# Reviewing a minibinder against a PrcB family protease complex subunit

The binder covered an exposed β-strand edge and a neighboring, largely hydrophobic patch on its target, a bacterial protease complex subunit of the PrcB family.

Target sequence: MKAGHILALCVISGAAGAQIAGQSPWKAIQYRNVAQGNQSRIQEARTDIITNAQQWQQLYSQMAGDPKPGFTPAPVLADFNRQDLIVVHTGKKFTSGHGVYISMIRQERATEVAVDVVISQPTANSQVQRLTNSPYVVTVVEKQRVPYTFRSTFAYTTTTYPGGNPGHGQCRCTCGGCCCRSNSGFNPGKQNNSAMGGEICPPIQQTRSGGE

Starting minibinder, 66 residues: DDDDDDDNLLHILVITKDGEKYPYQAPLNKIKKVVKILKKKYKNIKKIIIEVSSIEDFNKLIEVMP

Predicted starting complex, target first:
Amino acid sequence: MKAGHILALCVISGAAGAQIAGQSPWKAIQYRNVAQGNQSRIQEARTDIITNAQQWQQLYSQMAGDPKPGFTPAPVLADFNRQDLIVVHTGKKFTSGHGVYISMIRQERATEVAVDVVISQPTANSQVQRLTNSPYVVTVVEKQRVPYTFRSTFAYTTTTYPGGNPGHGQCRCTCGGCCCRSNSGFNPGKQNNSAMGGEICPPIQQTRSGGE
Amino acid sequence: DDDDDDDNLLHILVITKDGEKYPYQAPLNKIKKVVKILKKKYKNIKKIIIEVSSIEDFNKLIEVMP
């Protein structure tokens, strides 16, 4: 497996953006995709900036489809004293092969922070299953003093997910860490926040190395 | 006609599998039509990059993209 090489390449990509000649250097913003999946009860395209635990509990209850508000406690995914969550839903999809994740967060201008969102879509030639789903990603980021802007990358790939849900017991690793599915009995660790019906991405010591 | 050049135009960047880059502009309410035309024009699209400045416009973009 070449996971270590992939992680190094992703880190290099962030640094390259910061060295544009003759202009203000870009600042890479520390972030991590902490959960992703496609089994959210939220069916519309929406993006939420979650700045406190109450907002997170409200959104999580909608994602879980709770019979009562707050029936299932939201997992702890951020320290809201210094972090926010960015949560992106693509909305309802009728086939497999769709996904969403944040590929980079950076400050290119003093007045805003840019969030690069990758939205994966199957091509017409993809082998897909007909199933209703709602792809989402939950990303933790250090609080910013300026508003966010968004850059969407709509990536068209020929998907070959034969015969199954691609997220069962699988881990997806990005530059910000790995996201592992937890709703099939897979539990990547005690610090991971579970019970969302999707992947919970374990922290890789990133938030605690700064002197908790 | 809704073709104008005001400050509501979104920048669209089509990137082909060959790595060629083709810039376009369109208002949000024409994005679906423009992208469908681009997908017929370019047979080898790898990705389409579109920048928006607000969460509201970002949600609308995700909803309408083919």

The binder's third strand paired with the target's edge from Phe150 to Tyr156, while its second helix lay across target residues including Ala45, Thr47, Val117 and Ile119. All structures and binding changes described here were predicted by computation, and none was measured experimentally. Each step mutated the incumbent, meaning the best design up to that point.

## Step 1: I55L

In this binder, I55L sharply reduced predicted binding. Ile55, on the second helix, had rested against target Thr47, Ile49 and Phe150, whereas the leucine variant could not be placed reliably. The two side chains differ only in branching, which suggested a site sensitive to shape. The starting design remained the incumbent.

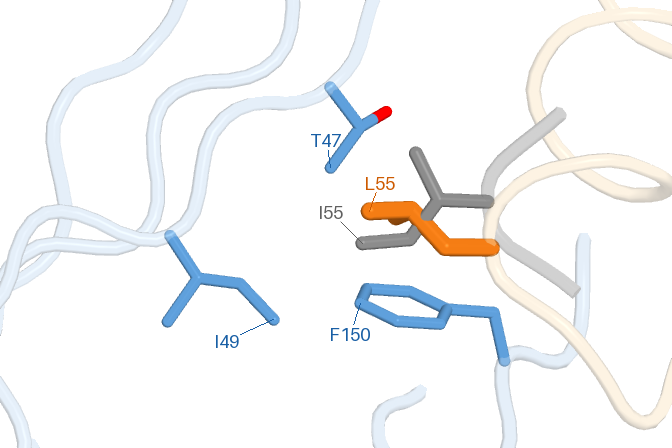
I55L beside target Thr47, Ile49 and Phe150, with the old side chain in gray, the new one in orange and target residues in blue. Throughout, dashed lines are the polar contacts of just the one model drawn; some don't hold up in repeat predictions, and the text doesn't count them.

## Step 2: H11D, I50V and V52R

Following H11D, I50V and V52R, modelled binding was greatly reduced. Binder Ile50 and Val52 had made backbone hydrogen bonds to target Ser152 and Phe150, while His11, on the first strand, had no stable contact. The variant lacked a dependable binding mode and was dropped, with no single mutation identifiable as the cause.

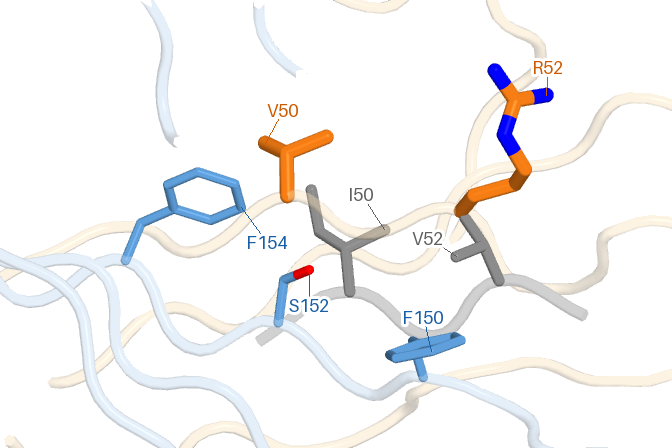
I50V and V52R overlaid on the earlier pose, near target Phe150, Ser152 and Phe154.

## Step 3: E51D, V52R and I55K

What E51D, V52R and I55K did to computed binding was weaken it severely. Binder Glu51 had formed a salt bridge with target Arg109, and Val52 and Ile55 had both leaned on target Phe150. No convincing complex emerged, so the incumbent stood. Lysine may have been costly in the hydrophobic patch, although this step did not isolate it.

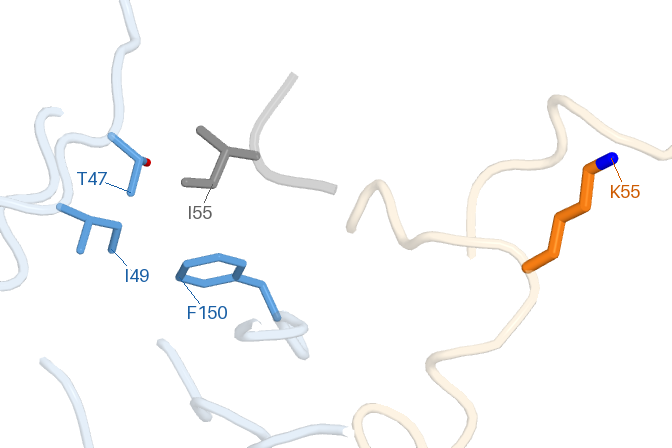
I55K overlaid on the earlier pose, near target Thr47, Ile49 and Phe150.

## Step 4: I50V, E51D and V52R

With I50V, E51D and V52R present, the binder's hold was expected to loosen greatly. These consecutive strand positions had supplied backbone pairing to target Ser152 and Phe150 and the bridge to Arg109. The variant was discarded, its placement too uncertain to show which change mattered.

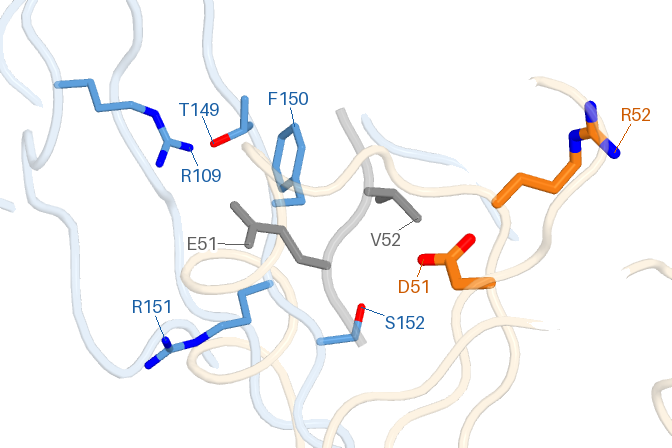
E51D and V52R overlaid on the earlier pose, near target Arg109, Phe150 and Arg151.

## Step 5: N59Y

The N59Y variant was predicted to be far less able to bind. Asn59, on the second helix, had lain against target Ala45 and Arg46 and hydrogen-bonded to both the backbone and side chain of Thr47. A bulky tyrosine probably could not reproduce the small amide's geometry. The variant found no reliable position, and asparagine stayed.

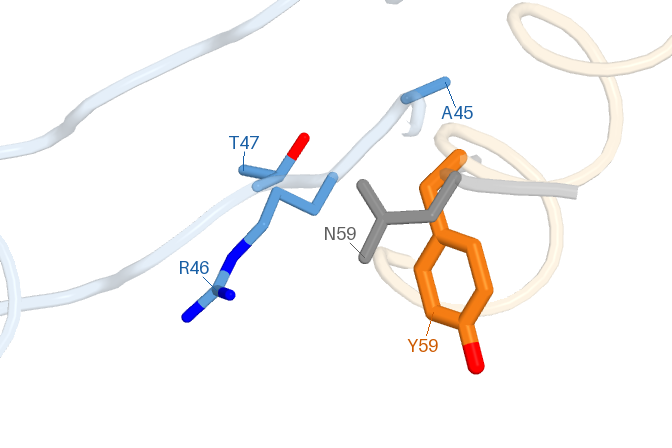
N59Y beside target Ala45, Arg46 and Thr47.

## Step 6: I45V, K46L and E51M

In short, the prediction for I45V, K46L and E51M was much worse. Binder Ile45 had touched target Tyr156 from a loop, Lys46 had paired with that tyrosine's backbone, and Glu51 had bridged to target Arg109. Without a trustworthy complex, the loss could not be traced to either end of the strand. None of these mutations was kept.

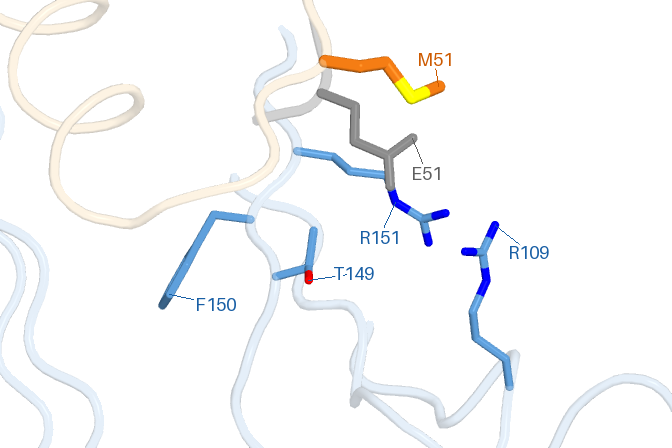
E51M beside target Arg109, Thr149, Phe150 and Arg151.

## Step 7: I48E

In this binder, I48E cut modelled binding drastically and was rejected. Ile48 had paired with the backbone of target Phe154 and set its side chain against Tyr156. The glutamate variant had no well-defined placement, plausibly because a carboxylate is poorly suited to nonpolar packing.

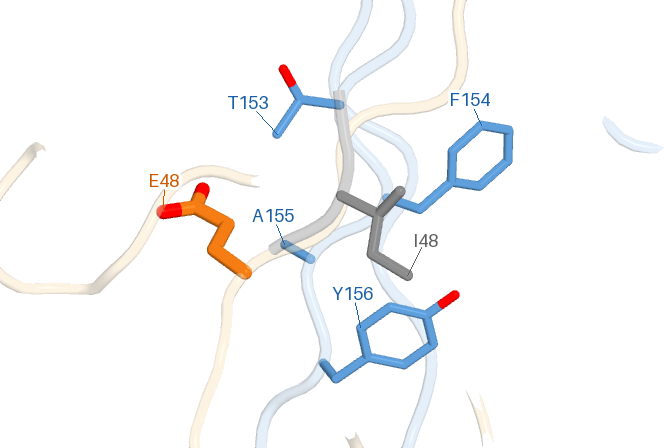
I48E overlaid on the earlier pose, near target Thr153, Phe154, Ala155 and Tyr156.

## Step 8: E51K, F58L and P66S

Following E51K, F58L and P66S, predicted binding was reduced. Binder Lys51 put a positive charge near target Arg109, replacing the salt bridge. On the helix, Leu58 kept target Thr47 and Phe150 but no longer reached Val88 or Val117. Terminal Ser66 lost proline's backbone bonds to target Gln121 and Tyr156, although binder Met65 gained one to Gln121. Repulsion and thinner packing may both have contributed, and the incumbent stayed.

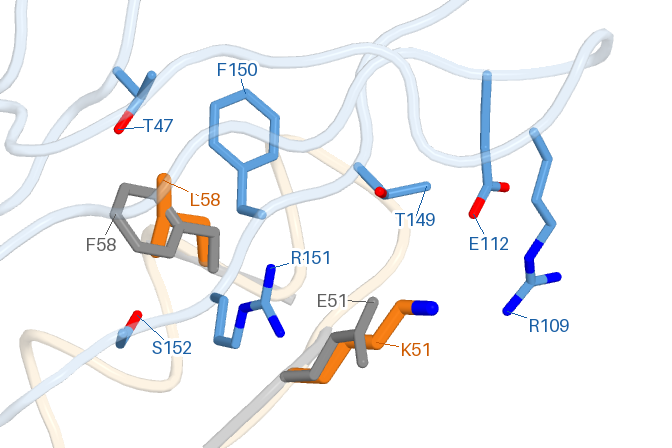
F58L and E51K near target Thr47, Arg109, Glu112 and Phe150.

## Step 9: V35I, K46R and I49F

The computed effect of V35I, K46R and I49F was to weaken binding. On the first helix, Ile35 lost valine's faint contact with target Tyr156, while binder Arg46 preserved the backbone bond there. Binder Ile49 had packed against target Arg151 and Thr153, but phenylalanine only grazed Ser152 and Thr153. That loss may have outweighed new packing between binder Ile50 and target Phe154. The set was dropped.

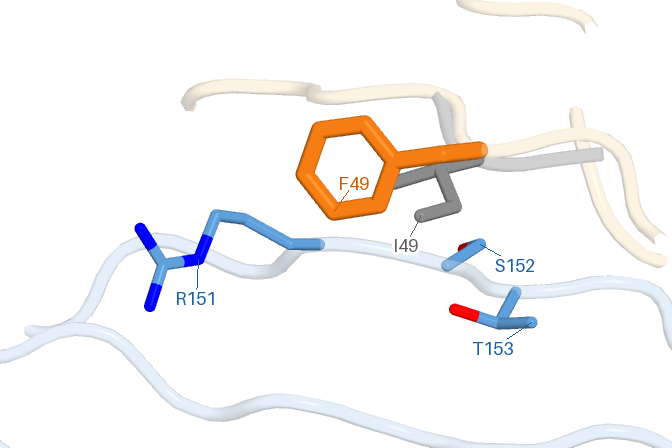
Binder I49F beside target Arg151, Ser152 and Thr153.

## Step 10: E63S

With E63S in place, the binder's hold was expected to tighten, and this variant became the incumbent. Glu63, late in the second helix, had packed against target Ala45 and hydrogen-bonded to its backbone. Serine merely brushed Ala45, and binder Phe58 lost contact with target Val88. These contacts did not explain the gain.

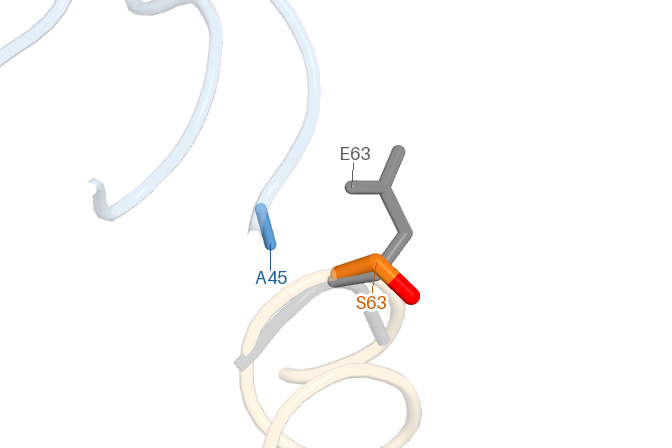
E63S beside target Ala45.

## Step 11: S53L

S53L was predicted to leave the binder much less able to bind, so serine was retained. Both side chains, at the end of the third strand, only skimmed target Tyr148 and Thr149. Elsewhere, binder Ile50, Phe58 and Pro66 gained contacts with target Phe154, Val88 and Lys93, respectively, leaving the large loss unexplained.

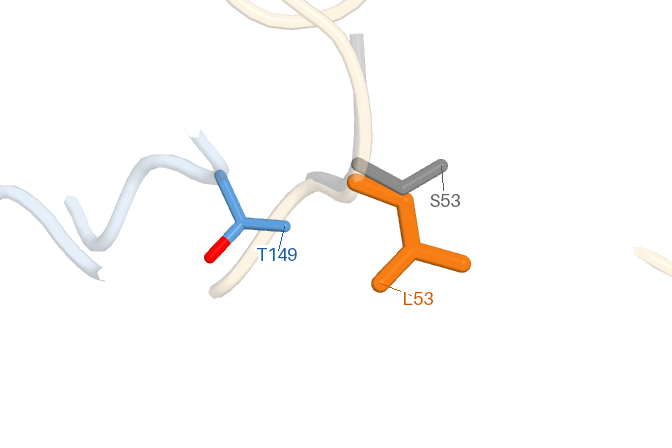
S53L beside target Thr149.

## Step 12: V52L, F58K and S63D

Put briefly, V52L, F58K and S63D were far worse in the prediction and were not kept. Binder Val52 had paired with target Phe150, Phe58 had covered Thr47, Val117 and Phe150, and Ser63 had lightly touched Ala45. No credible arrangement remained. Exchanging an aromatic ring for a charge on that patch was a plausible cause, though not one tested alone.

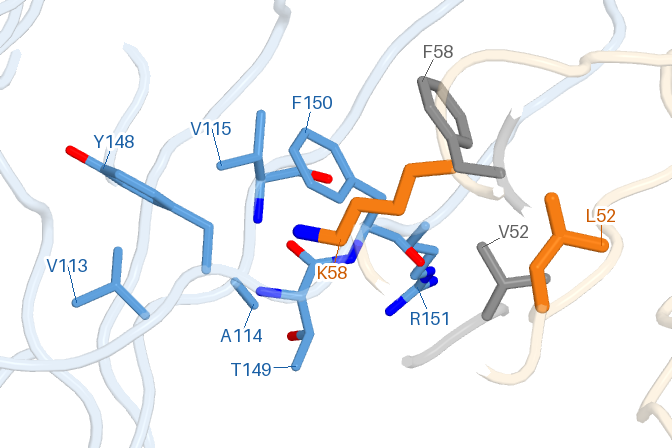
F58K and V52L overlaid on the earlier pose, near target Ala114, Val115 and Phe150.

## Step 13: E51D

In this binder, E51D boosted predicted binding and joined E63S in the incumbent. By this stage, binder Glu51 had only marginal contact with target Phe150 and Arg151. Aspartate packed against Arg151 and formed a salt bridge with it. Being one methylene shorter apparently put the same charge in a more useful place.

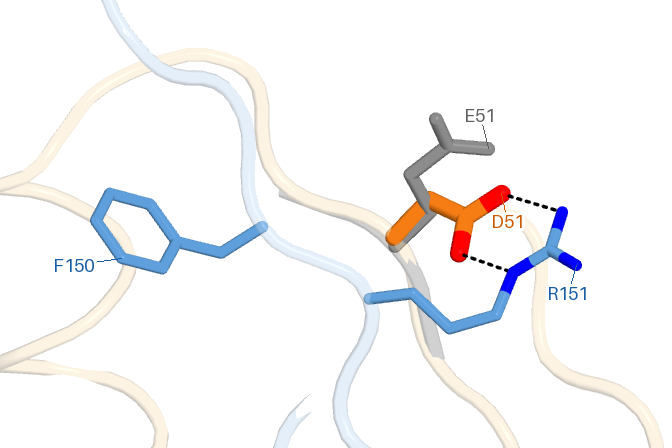
E51D beside target Phe150 and Arg151.

## Step 14: L61K, I62L and P66L

Following L61K, I62L and P66L, computed binding fell steeply. On the helix, Leu61 had covered target Phe154 and Ile62 had met Ala45, Thr90 and Ile119, while terminal Pro66 had only grazed Gln121 and Tyr156. The variant could not be positioned with confidence, perhaps because helix packing was disrupted, and the incumbent stood.

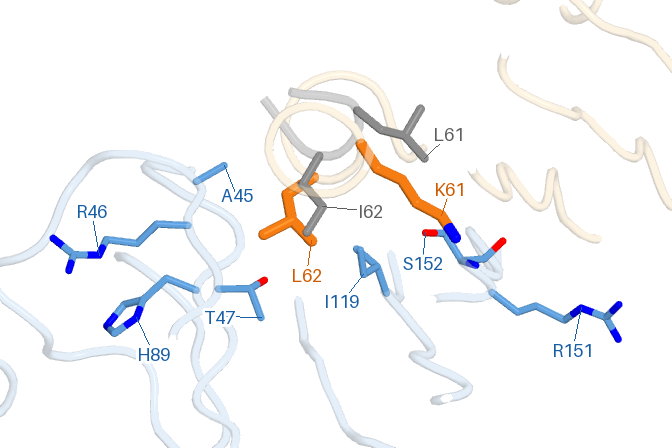
I62L and L61K overlaid on the earlier pose, near target Ala45, Thr47, Ile119 and Ser152.

## Step 15: K39R, I62L and P66K

What K39R, I62L and P66K did to modelled binding was weaken it. Arg39, on the first helix, lay against target Tyr156 as lysine had, and binder Lys66 made only glancing contacts with Lys93 and Gln121. Binder Leu62 kept target Ile119 but lost Ala45 and Thr90. That may have been the cost, despite added packing of binder Ile50 against target Phe154. All three were discarded.

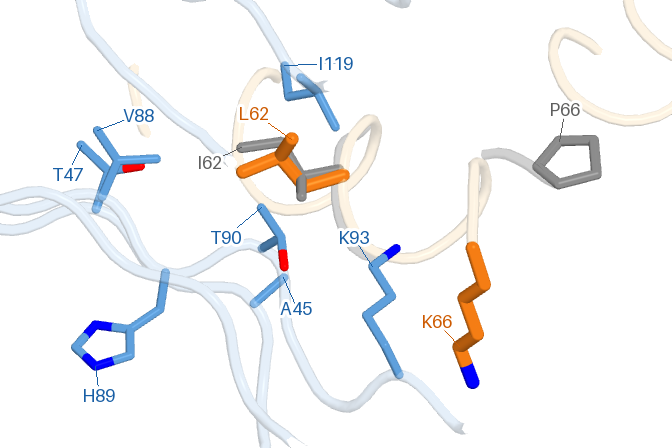
I62L and P66K near target Ala45, Thr90, Lys93 and Ile119.

## Step 16: I50V

With I50V alone, the binder's hold was expected to loosen, and isoleucine stayed. Both residues made the same backbone bond to target Ser152, so the contacts gave no clear reason. Isoleucine had reached target Phe154 in several variants, suggesting some value in its extra carbon.

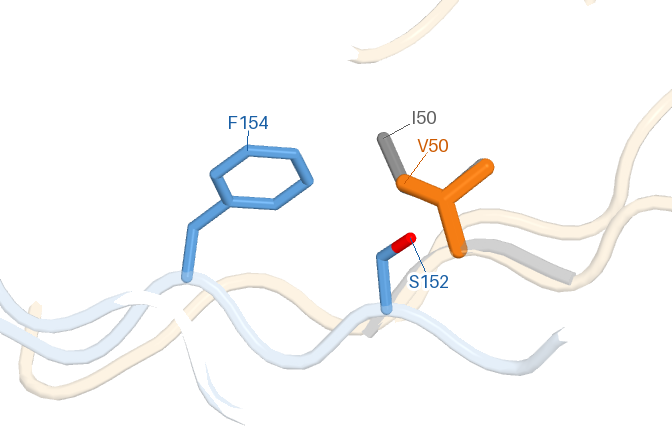
I50V beside target Ser152 and Phe154.

## Step 17: H11D, I48L and V52R

The H11D, I48L and V52R variant was predicted to be better able to bind, and it became the incumbent. Binder Asp11, like histidine, made no lasting target contact. Leu48 kept its backbone bond to target Phe154 but lost the packing against Tyr156.

Binder Arg52 gave up valine's contacts with target Phe150, lay against Thr149 and formed salt bridges with Glu108 and Glu112, despite the positive charge of Arg151 nearby. Binder Ser53 took over the backbone pairing with Phe150, and Ile50 gained packing against target Phe154.

The new bridges offered a plausible explanation, but no mutation was isolated. The poorer V52R variants had all carried I50V or I55K, so arginine's value probably depended on its neighbors.

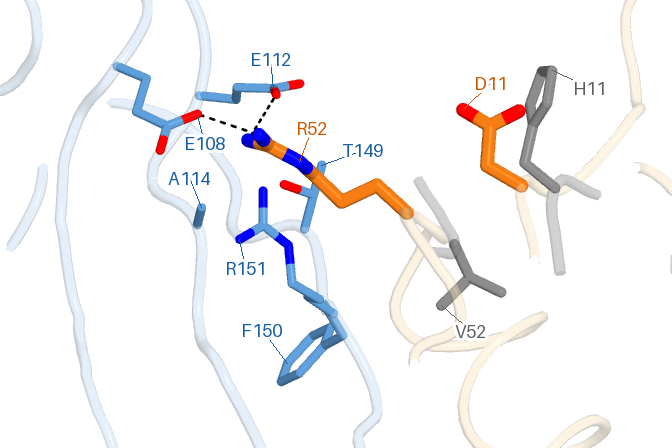
V52R and H11D, with target Glu108, Glu112, Thr149, Phe150 and Arg151.

## Step 18: I55K

Summed up, the prediction for I55K was far worse, and the incumbent was retained. Binder Lys55 still touched target Thr47 and Phe150, but it lost target Ile49 and the binder shifted. Together with I55L, this suggested that the site favored both the shape and the nonpolar character of isoleucine.

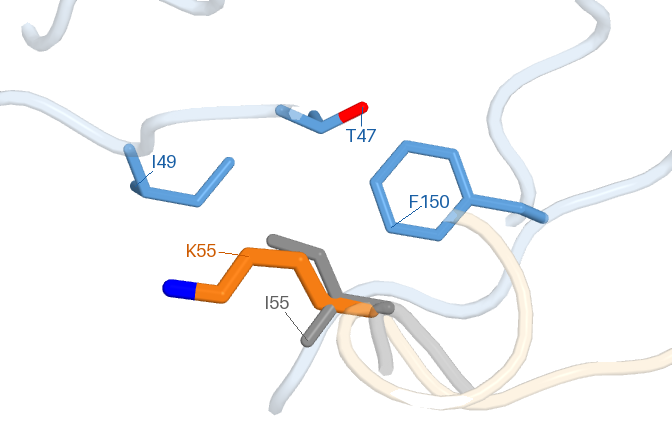
I55K beside target Thr47, Ile49 and Phe150.

## The final design: H11D, I48L, E51D, V52R and E63S

The best design overall came from step 17. Its predicted binding was far better than that of the starting design, and its interface was modelled with confidence.

Final sequence: DDDDDDDNLLDILVITKDGEKYPYQAPLNKIKKVVKILKKKYKNIKKLIIDRSSIEDFNKLISVMP

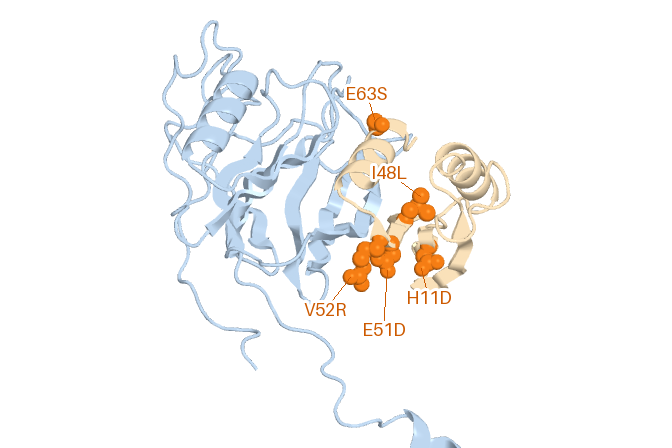
The whole final complex, with the target in pale blue, the binder in pale orange and side chains that differ from the start as orange spheres.

## What this target wants from a binder

The predictions favored a strand paired along the target's edge, with binder positions 46, 48, 50 and 53 bonding to the backbones of Tyr156, Phe154, Ser152 and Phe150. The preferred side chains were leucine or isoleucine at 48, isoleucine at 49 and 50, and serine at 53. Charges appeared useful where they met a partner: binder Asp51 with target Arg151 and, in the final combination, binder Arg52 with target Glu108 and Glu112.

On the helix, the predictions favored closely fitted hydrophobic residues: binder Ile55 against target Thr47, Ile49 and Phe150, Phe58 reaching target Val88 and Val117, Leu61 on target Phe154, and Ile62 on target Ala45 and Ile119. Binder Asn59 supplied the polar anchor to target Thr47, and serine was preferred to glutamate at binder position 63.

The clearest mutations to avoid, each predicted to be harmful alone, were I48E, I50V, S53L, I55L, I55K and N59Y. Lysine at binder positions 51, 58 or 61 and leucine at 58 or 62 also appeared in poorer designs, but only alongside other mutations. Even conservative swaps changed the predicted binding, so side-chain length and branching deserved as much attention as charge.